The target is a putative bacterial restriction endonuclease: METVEETLSEYEIERKKPMPSLIHSIVQANLIFEIKLRYRTIYTVPSELNLALSDWDSVPDVCIYPKMEINVQQDVIAMTEPPLAVIEILSPTQSLQTLVDKAHKYFSLGVQSCWLVLPSLKNIYVFSDQENYEIYRESETLVDKKLNISFPLADVFK

The starting design is a 66-residue minibinder: DSELIREARDLVEQIRRLAAQDPSYRLTDDEIEEIDYYVQAIREEGIDTEVLEELIHLFLRIIRRR

Computed backbone of the complex, before any changes:
Amino acid sequence: METVEETLSEYEIERKKPMPSLIHSIVQANLIFEIKLRYRTIYTVPSELNLALSDWDSVPDVCIYPKMEINVQQDVIAMTEPPLAVIEILSPTQSLQTLVDKAHKYFSLGVQSCWLVLPSLKNIYVFSDQENYEIYRESETLVDKKLNISFPLADVFK
Amino acid sequence: DSELIREARDLVEQIRRLAAQDPSYRLTDDEIEEIDYYVQAIREEGIDTEVLEELIHLFLRIIRRR
């Protein structure tokens, strides 16, 4: 019999992910900045967007969509169209298996790329499908060939 | 005993759980020896970024076998 639950409540799990740490938050912001700096005219890069893909609810850290215009009369609470890419940043309370399982699910629902970001290693695994990935480290330039995105990682983990 | 040690410990536990639950994830003799190496490295706090990356690659190789 458990007397105390001290890490993640079932409520936080039902919101689909743990609270982000400071490092998670900084890396997330830096990634969005580097992508938007170069690609804001062809991509829209929402953070913390609710997705409802075939009745599977999720909230990826960052999504990449084709460019959209903001229409305040037609705001959307949960997107039913899969993003082109999902970016997931590993938090201290998550297992790597959890993120890989999410990536597999996203690919099955039509997402084209999934980036798994590991802040403790300062690297990013860019998955092009459920089995294939390329690793990009802090000193390298990330390349997502499906989205034709490329940018250096030097400032992402600072 | 940093974040790297915690992540390494979590990965070893995940690999062992998978191998125990599903024959398709059964570890080879070489993989068992690799796991033993990582367990010892964790105990000695000898986990750096290169060692953890190697462990991640072992994990990804194992789950790909399905």
């Amino acid at each position: 019999m458990e007397t105390v639950e001290e890490t993640l409540s079932e409520y936080e799990i039902e919101r689909k992910k743990p609270m982000p740490s400071l490092i998670h938050s900084i890396v997330q912001a830096n990634l969005i900045f580097e992508i938007k700096l170069r690609y804001r005219t062809i991509y829209t890069v929402p953070s913390e967007l609710n997705l409802a893909l075939s009745d599977w609810d999720s909230v990826p850290d960052v999504c990449i969509y084709p460019k959209m215009e903001i229409n305040v009369q037609q705001d959307v609470i949960a997107m039913t169209e899969p993003p082109l890419a999902v970016i997931e940043i590993l938090s201290p309370t998550q297992s790597l298996q959890t993120l890989v399982d999410k990536a597999h699910k996203y690919f099955s629902l039509g997402v084209q790329s999934c980036w798994l970001v590991l802040p403790s290693l300062k690297n990013i695994y860019v998955f092009s499908d459920q089995e294939n990935y390329e690793i990009y480290r802090e000193s390298e330039t990330l390349v997502d060939k499906k989205l034709n995105i490329s940018f250096p990682l030097a400032d992402v983990f600072k | 005993d940093s974040e790297l040690i915690r992540e390494a410990r979590d990965l070893v536990e995940q690999i062992r759980r998978l191998a125990a639950q599903d024959p398709s994830y059964r570890l080879t003799d070489d993989e068992i020896e690799e796991i033993d190496y990582y367990v010892q490295a964790i105990r000695e706090e000898g986990i750096d970024t290169e060692v953890l990356e190697e462990l991640i690659h072992l994990f990804l190789r194992i789950i790909r076998r399905r």

The site combines a helical segment of the target (Leu96, Gln97, Val100) with strands bearing Asn123, Tyr125, Phe127, Tyr133, Ile135 and Arg137, and extends to Pro92, Ser120 and Leu121. The binder meets it with helices 1 and 3. Below, residues numbered 90 or higher are the target's, and the rest are the binder's. Structures are modelled, and each mutation's effect on binding is computed rather than measured. Every step starts from the incumbent, the best design so far, and is compared with it.

Step 1 combines E3I, L11M and Q14H in helix 1, and predicted affinity falls. In the starting design, Glu3 grazes Pro92 and Ser120, Leu11 rests against Leu96, and Gln14 hydrogen-bonds to the Gln97 backbone. The variant cannot be placed reliably, and the loss cannot be assigned to any one mutation.

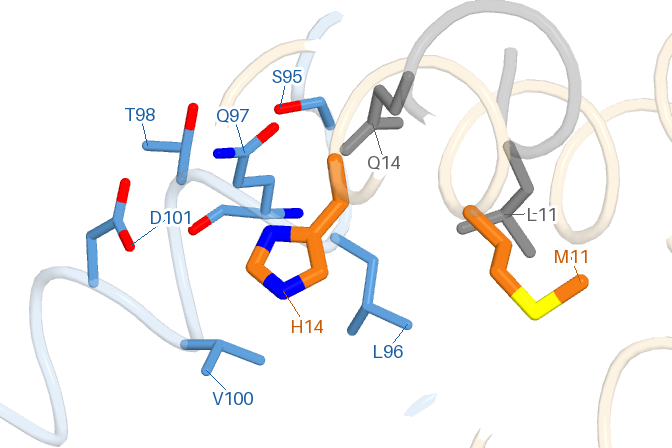
Q14H and L11M are overlaid on the earlier pose near Leu96 and Gln97, with old side chains gray, new ones orange and target residues blue. Only one of the repeated predictions is pictured each time, with dashes for its possible hydrogen bonds; the text goes by what most predictions agree on, which may be fewer bonds.

Step 2 makes H57D in helix 3, and predicted affinity rises. His57 lies against Ile135, whereas Asp57 hydrogen-bonds to Tyr133. A carboxylate is a good acceptor for a tyrosine hydroxyl, which plausibly explains the gain. This variant becomes the incumbent.

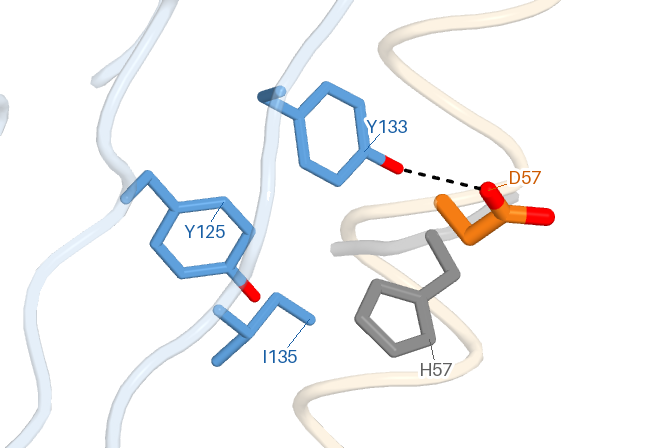
H57D is shown with target Tyr125, Tyr133 and Ile135.

With D57E in step 3, predicted affinity is essentially unchanged. Glutamate keeps the charge but is one methylene longer, and it only brushes Tyr133 and Ile135; binder Leu4 also loses contact with Ser120. The Tyr133 hydrogen bond thus appears dispensable, and the acidic character of position 57 may matter as much. Asp57 is retained.

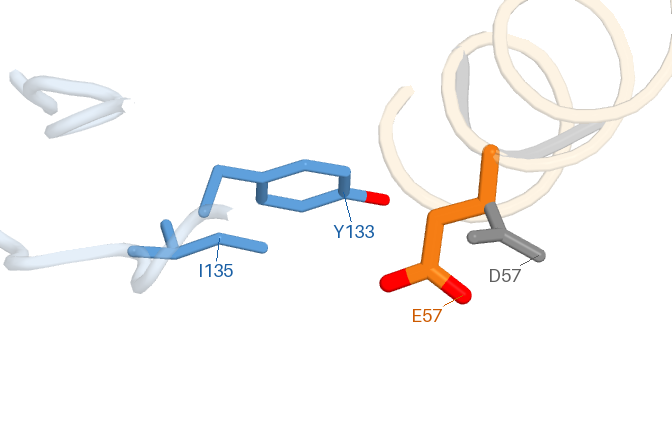
D57E is shown beside target Tyr133 and Ile135.

Step 4 introduces E53L, L60F and I63V in helix 3. Predicted affinity falls. In the incumbent, Glu53 forms a salt bridge with Arg137 and a hydrogen bond with Asn123; leucine can form neither and leans on Leu121, while binder Glu50 takes up Arg137. Phe60 adds Leu96 and Val100 to the aromatic partners of Leu60, and Val63 still meets Val100, but the Leu4–Ser120 and Arg64–Glu131 contacts lapse. Losing the Glu53 interactions is a plausible cause, although this step does not isolate it.

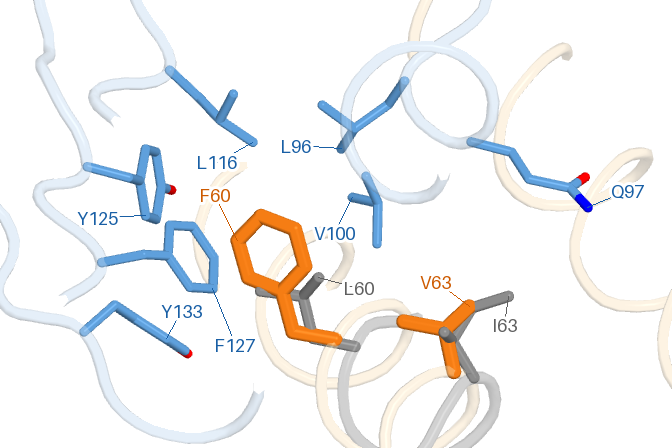
L60F and I63V are shown among target Leu96, Val100, Tyr125, Phe127 and Tyr133.

Step 5 tests E53Y alone, and predicted affinity falls. The model gives no dependable placement for the variant. A bulky, neutral ring cannot reproduce the salt bridge to Arg137, which probably contributes.

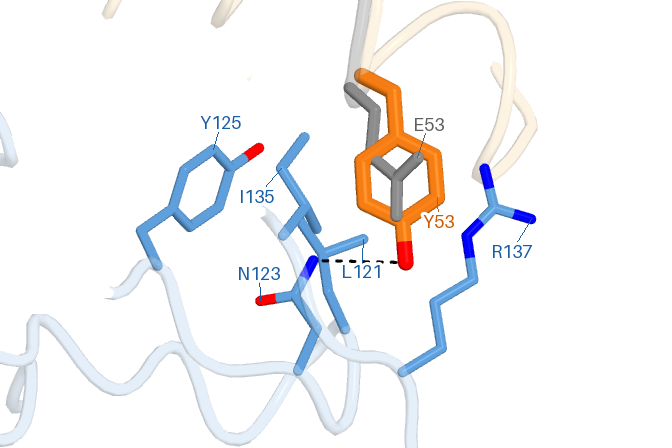
E53Y is shown with target Asn123, Ile135 and Arg137.

In step 6, Q14N shortens an amide side chain in helix 1, and predicted affinity falls. Gln14 only skims Ser95, Leu96 and Gln97 in the incumbent, and the variant's binding mode is uncertain, so the contacts do not explain the result.

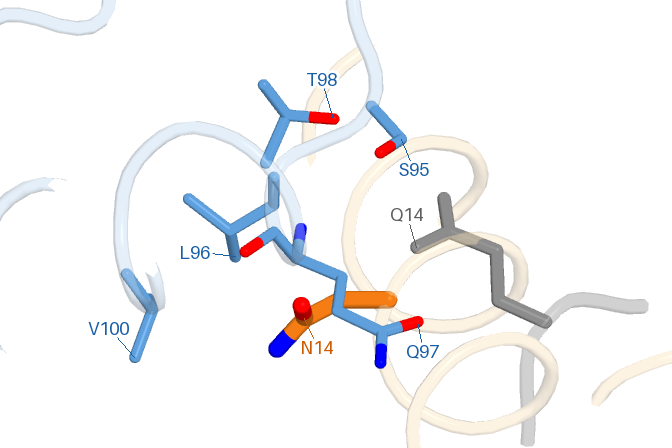
Q14N is overlaid on the earlier pose beside target Ser95, Leu96 and Gln97.

Step 7 brings together T49L, F59Y and R64Y along helix 3, and predicted affinity falls sharply. Beforehand, Thr49 contacts Leu121, Phe59 lies over Leu96 and Gln97, and Arg64 hydrogen-bonds to the Glu131 backbone. Added bulk, or a hydroxyl brought near nonpolar Leu96, could disturb this fit, but no reliable complex emerges and the mutations cannot be separated.

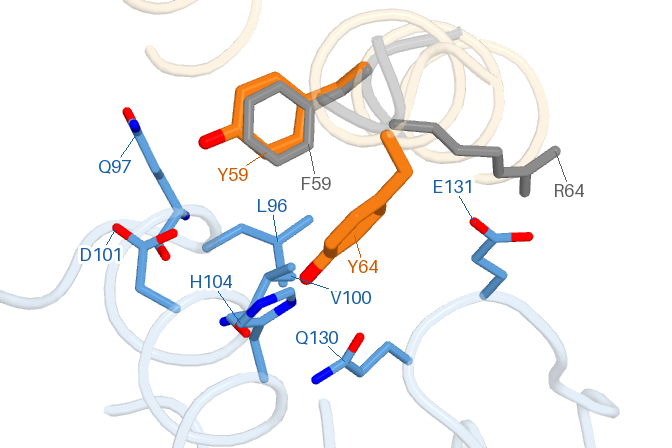
F59Y and R64Y are overlaid on the earlier pose near target Leu96, Gln97, Val100 and Glu131.

After T49P in step 8, predicted affinity falls. Thr49 sits against Leu121, which proline scarcely reaches. Proline also lacks a backbone NH and restricts local geometry, so either poorer packing or a change in the helix may be responsible.

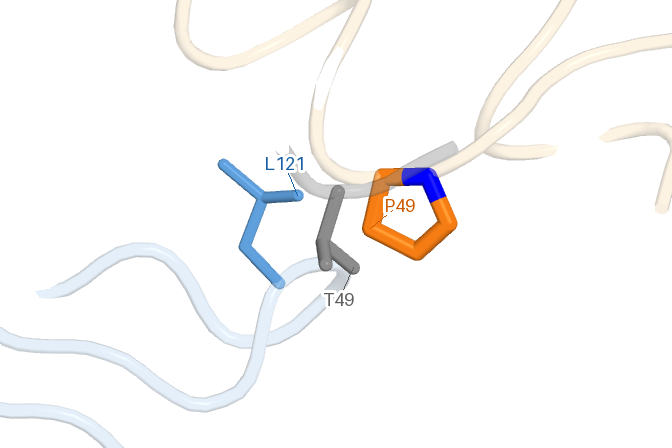
T49P is shown next to target Leu121.

Step 9 joins L4F in helix 1 with I56M and L60F in helix 3; predicted affinity falls. In the incumbent, Leu4 touches Ser120, Ile56 fits against Leu96 and Tyr125, and Leu60 meets Tyr125, Phe127 and Tyr133. All the replacements are hydrophobic, which suggests that shape matters too, but without a trustworthy pose the cause stays open.

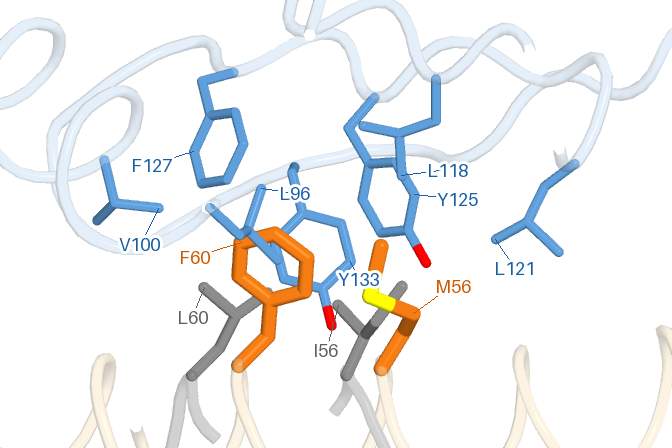
L60F and I56M are shown with target Leu96, Tyr125, Phe127 and Tyr133.

Step 10 makes E53Q, and predicted affinity falls. Glutamine has nearly the shape of glutamate and can still form hydrogen bonds, but it has no charge to pair with Arg137. The variant's placement is uncertain, yet the comparison points to a role for the negative charge.

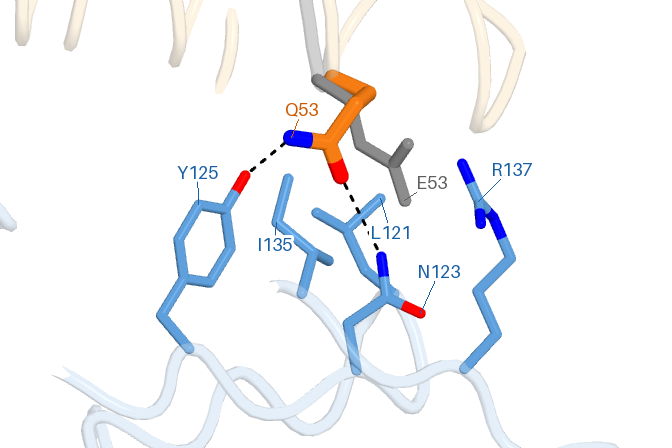
E53Q is shown near target Asn123 and Arg137.

With E53D in step 11, predicted affinity also falls, again without a well-defined complex. Aspartate keeps the charge on a shorter side chain. Charge alone therefore seems insufficient, and the carboxylate may need glutamate's reach to engage Asn123 and Arg137.

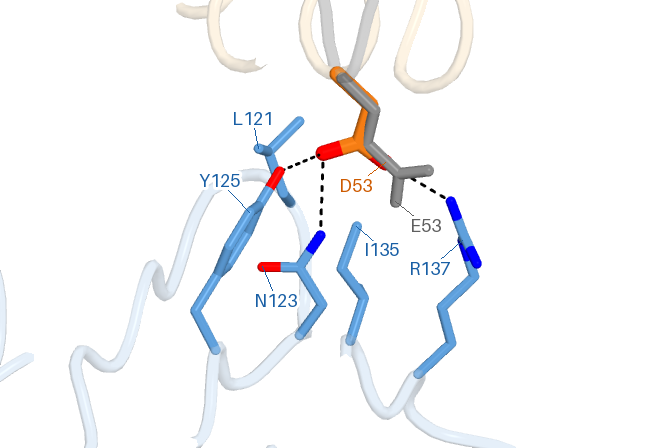
E53D is shown with target Asn123, Tyr125 and Arg137.

Step 12 reverses the charge with E53K, and predicted affinity falls steeply. No credible pose is found, but lysine would put a positive charge near Arg137. Repulsion on top of a lost salt bridge would explain why this is the most damaging single mutation at position 53.

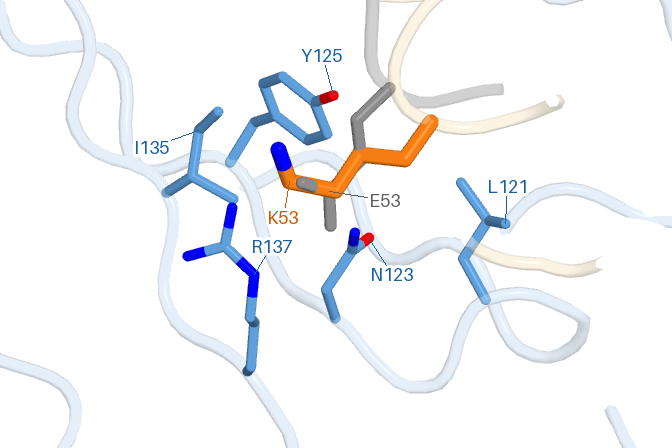
E53K is shown beside target Asn123, Ile135 and Arg137.

Step 13 makes Q14S, and predicted affinity rises markedly. Where glutamine makes only glancing contact, serine sits against Gln97 and hydrogen-bonds to it. Elsewhere, binder Glu7 gains contact with Leu90, Phe59 exchanges Leu96 for Val100, and Leu18 leaves Gln97. Since asparagine is unfavorable here, shortening alone is an unlikely explanation; the small hydroxyl group may fit where an amide does not. The new incumbent carries Q14S and H57D.

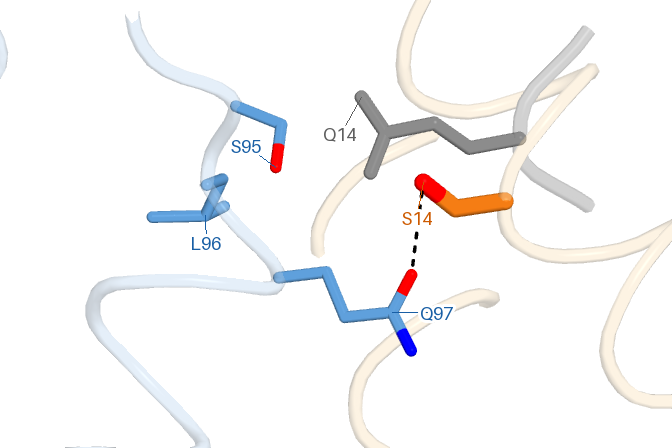
Q14S is shown with target Ser95, Leu96 and Gln97.

Step 14 introduces F59L, and predicted affinity falls by a wide margin. Phe59 covers Gln97 and Val100, whereas Leu59 meets Leu96 and Gln97 in a shifted pose. Ser14 loses its hold on Gln97, and Glu7 parts from Leu90. The phenyl ring may help seat the binder so that helix 1 can also engage.

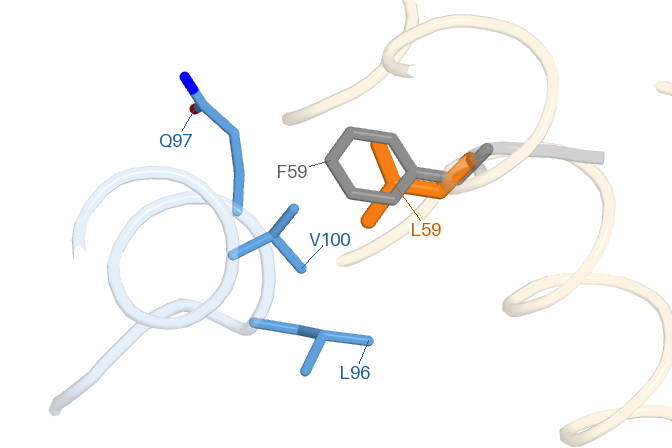
F59L is shown against target Leu96, Gln97 and Val100.

In step 15, L4I and R16Q in helix 1 accompany I56V in helix 3, and predicted affinity falls. Leu4 rests on Ser120 and Leu121, but Ile4 only grazes Ser120. Position 16 has no persistent target contact in either form, and the smaller Val56 still meets Leu96 and Tyr125. Phe59 regains Leu96, yet both it and Leu60 lose Val100, and Ser14 no longer packs against Gln97. Looser packing overall is a reasonable reading, with no single mutation shown to cause it.

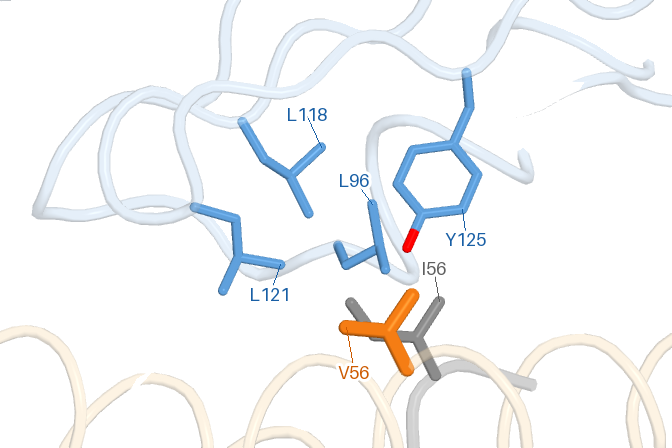
I56V is shown among target Leu96, Leu118, Leu121 and Tyr125.

Step 16 combines L60F, I63N and R64A near the end of helix 3. Predicted affinity rises. Phe60 keeps leucine's contacts with Val100, Tyr125, Phe127 and Tyr133 and extends to Leu96 and Leu116, apparently filling this hydrophobic patch more fully. Asn63 stays against Val100 and adds a hydrogen bond to Gln97, while Ala64 still touches Glu131. Packing appears between Leu18 and Gln97, Glu53 and Ile135, and Phe59 and Leu96, and is lost between Leu4 and Ser120, Arg6 and Pro92, and Glu7 and Leu90. L60F also occurs in the unfavorable steps 4 and 9, so the gain can be credited only to the combination, which is kept.

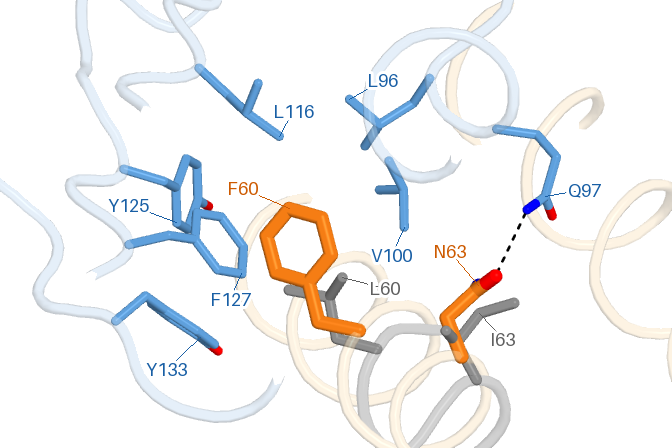
L60F and I63N are shown with target Gln97, Val100, Leu116, Tyr125, Phe127 and Tyr133.

The best design overall carries Q14S, H57D, L60F, I63N and R64A: DSELIREARDLVESIRRLAAQDPSYRLTDDEIEEIDYYVQAIREEGIDTEVLEELIDLFFRINARR

Its predicted affinity is far above that of the starting design, and its interface is modelled with confidence.

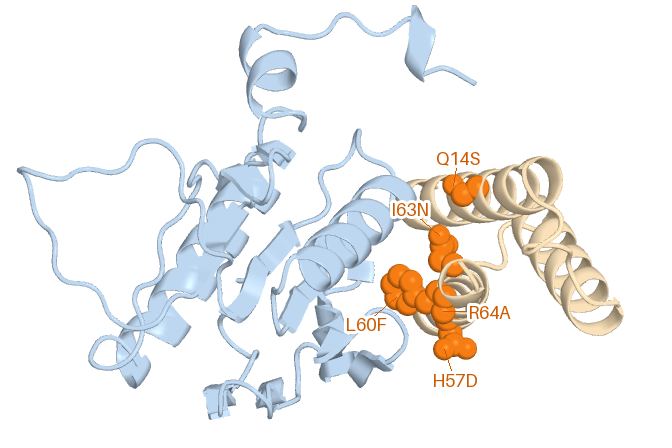
The final complex is shown with the target pale blue, the binder pale orange and side chains that differ from the start as orange spheres.

Against this target, the predictions favor a hydrophobic face on helix 3 bordered by well-placed polar groups. Ile56, Phe59 and Phe60 together cover Leu96, Val100 and the target's aromatic strand residues, while Thr49 and Leu52 meet Leu121. Glutamate is preferred at position 53, apparently for both its charge and its reach toward Arg137 and Asn123, and either acidic residue serves at 57, near Tyr133. Phe60 is supported only in company with Asn63 and Ala64. On helix 1, Arg6 and Glu7 hydrogen-bond to the Pro92 backbone and Ser120, and Leu11 and Leu18 rest on Leu96 and Gln97. Serine is strongly favored at 14, although it is not among the final model's steady contacts. The predictions argue most strongly against a positive charge at 53 and leucine in place of Phe59, and also disfavor neutral or shorter side chains at 53, asparagine at 14 and proline at 49.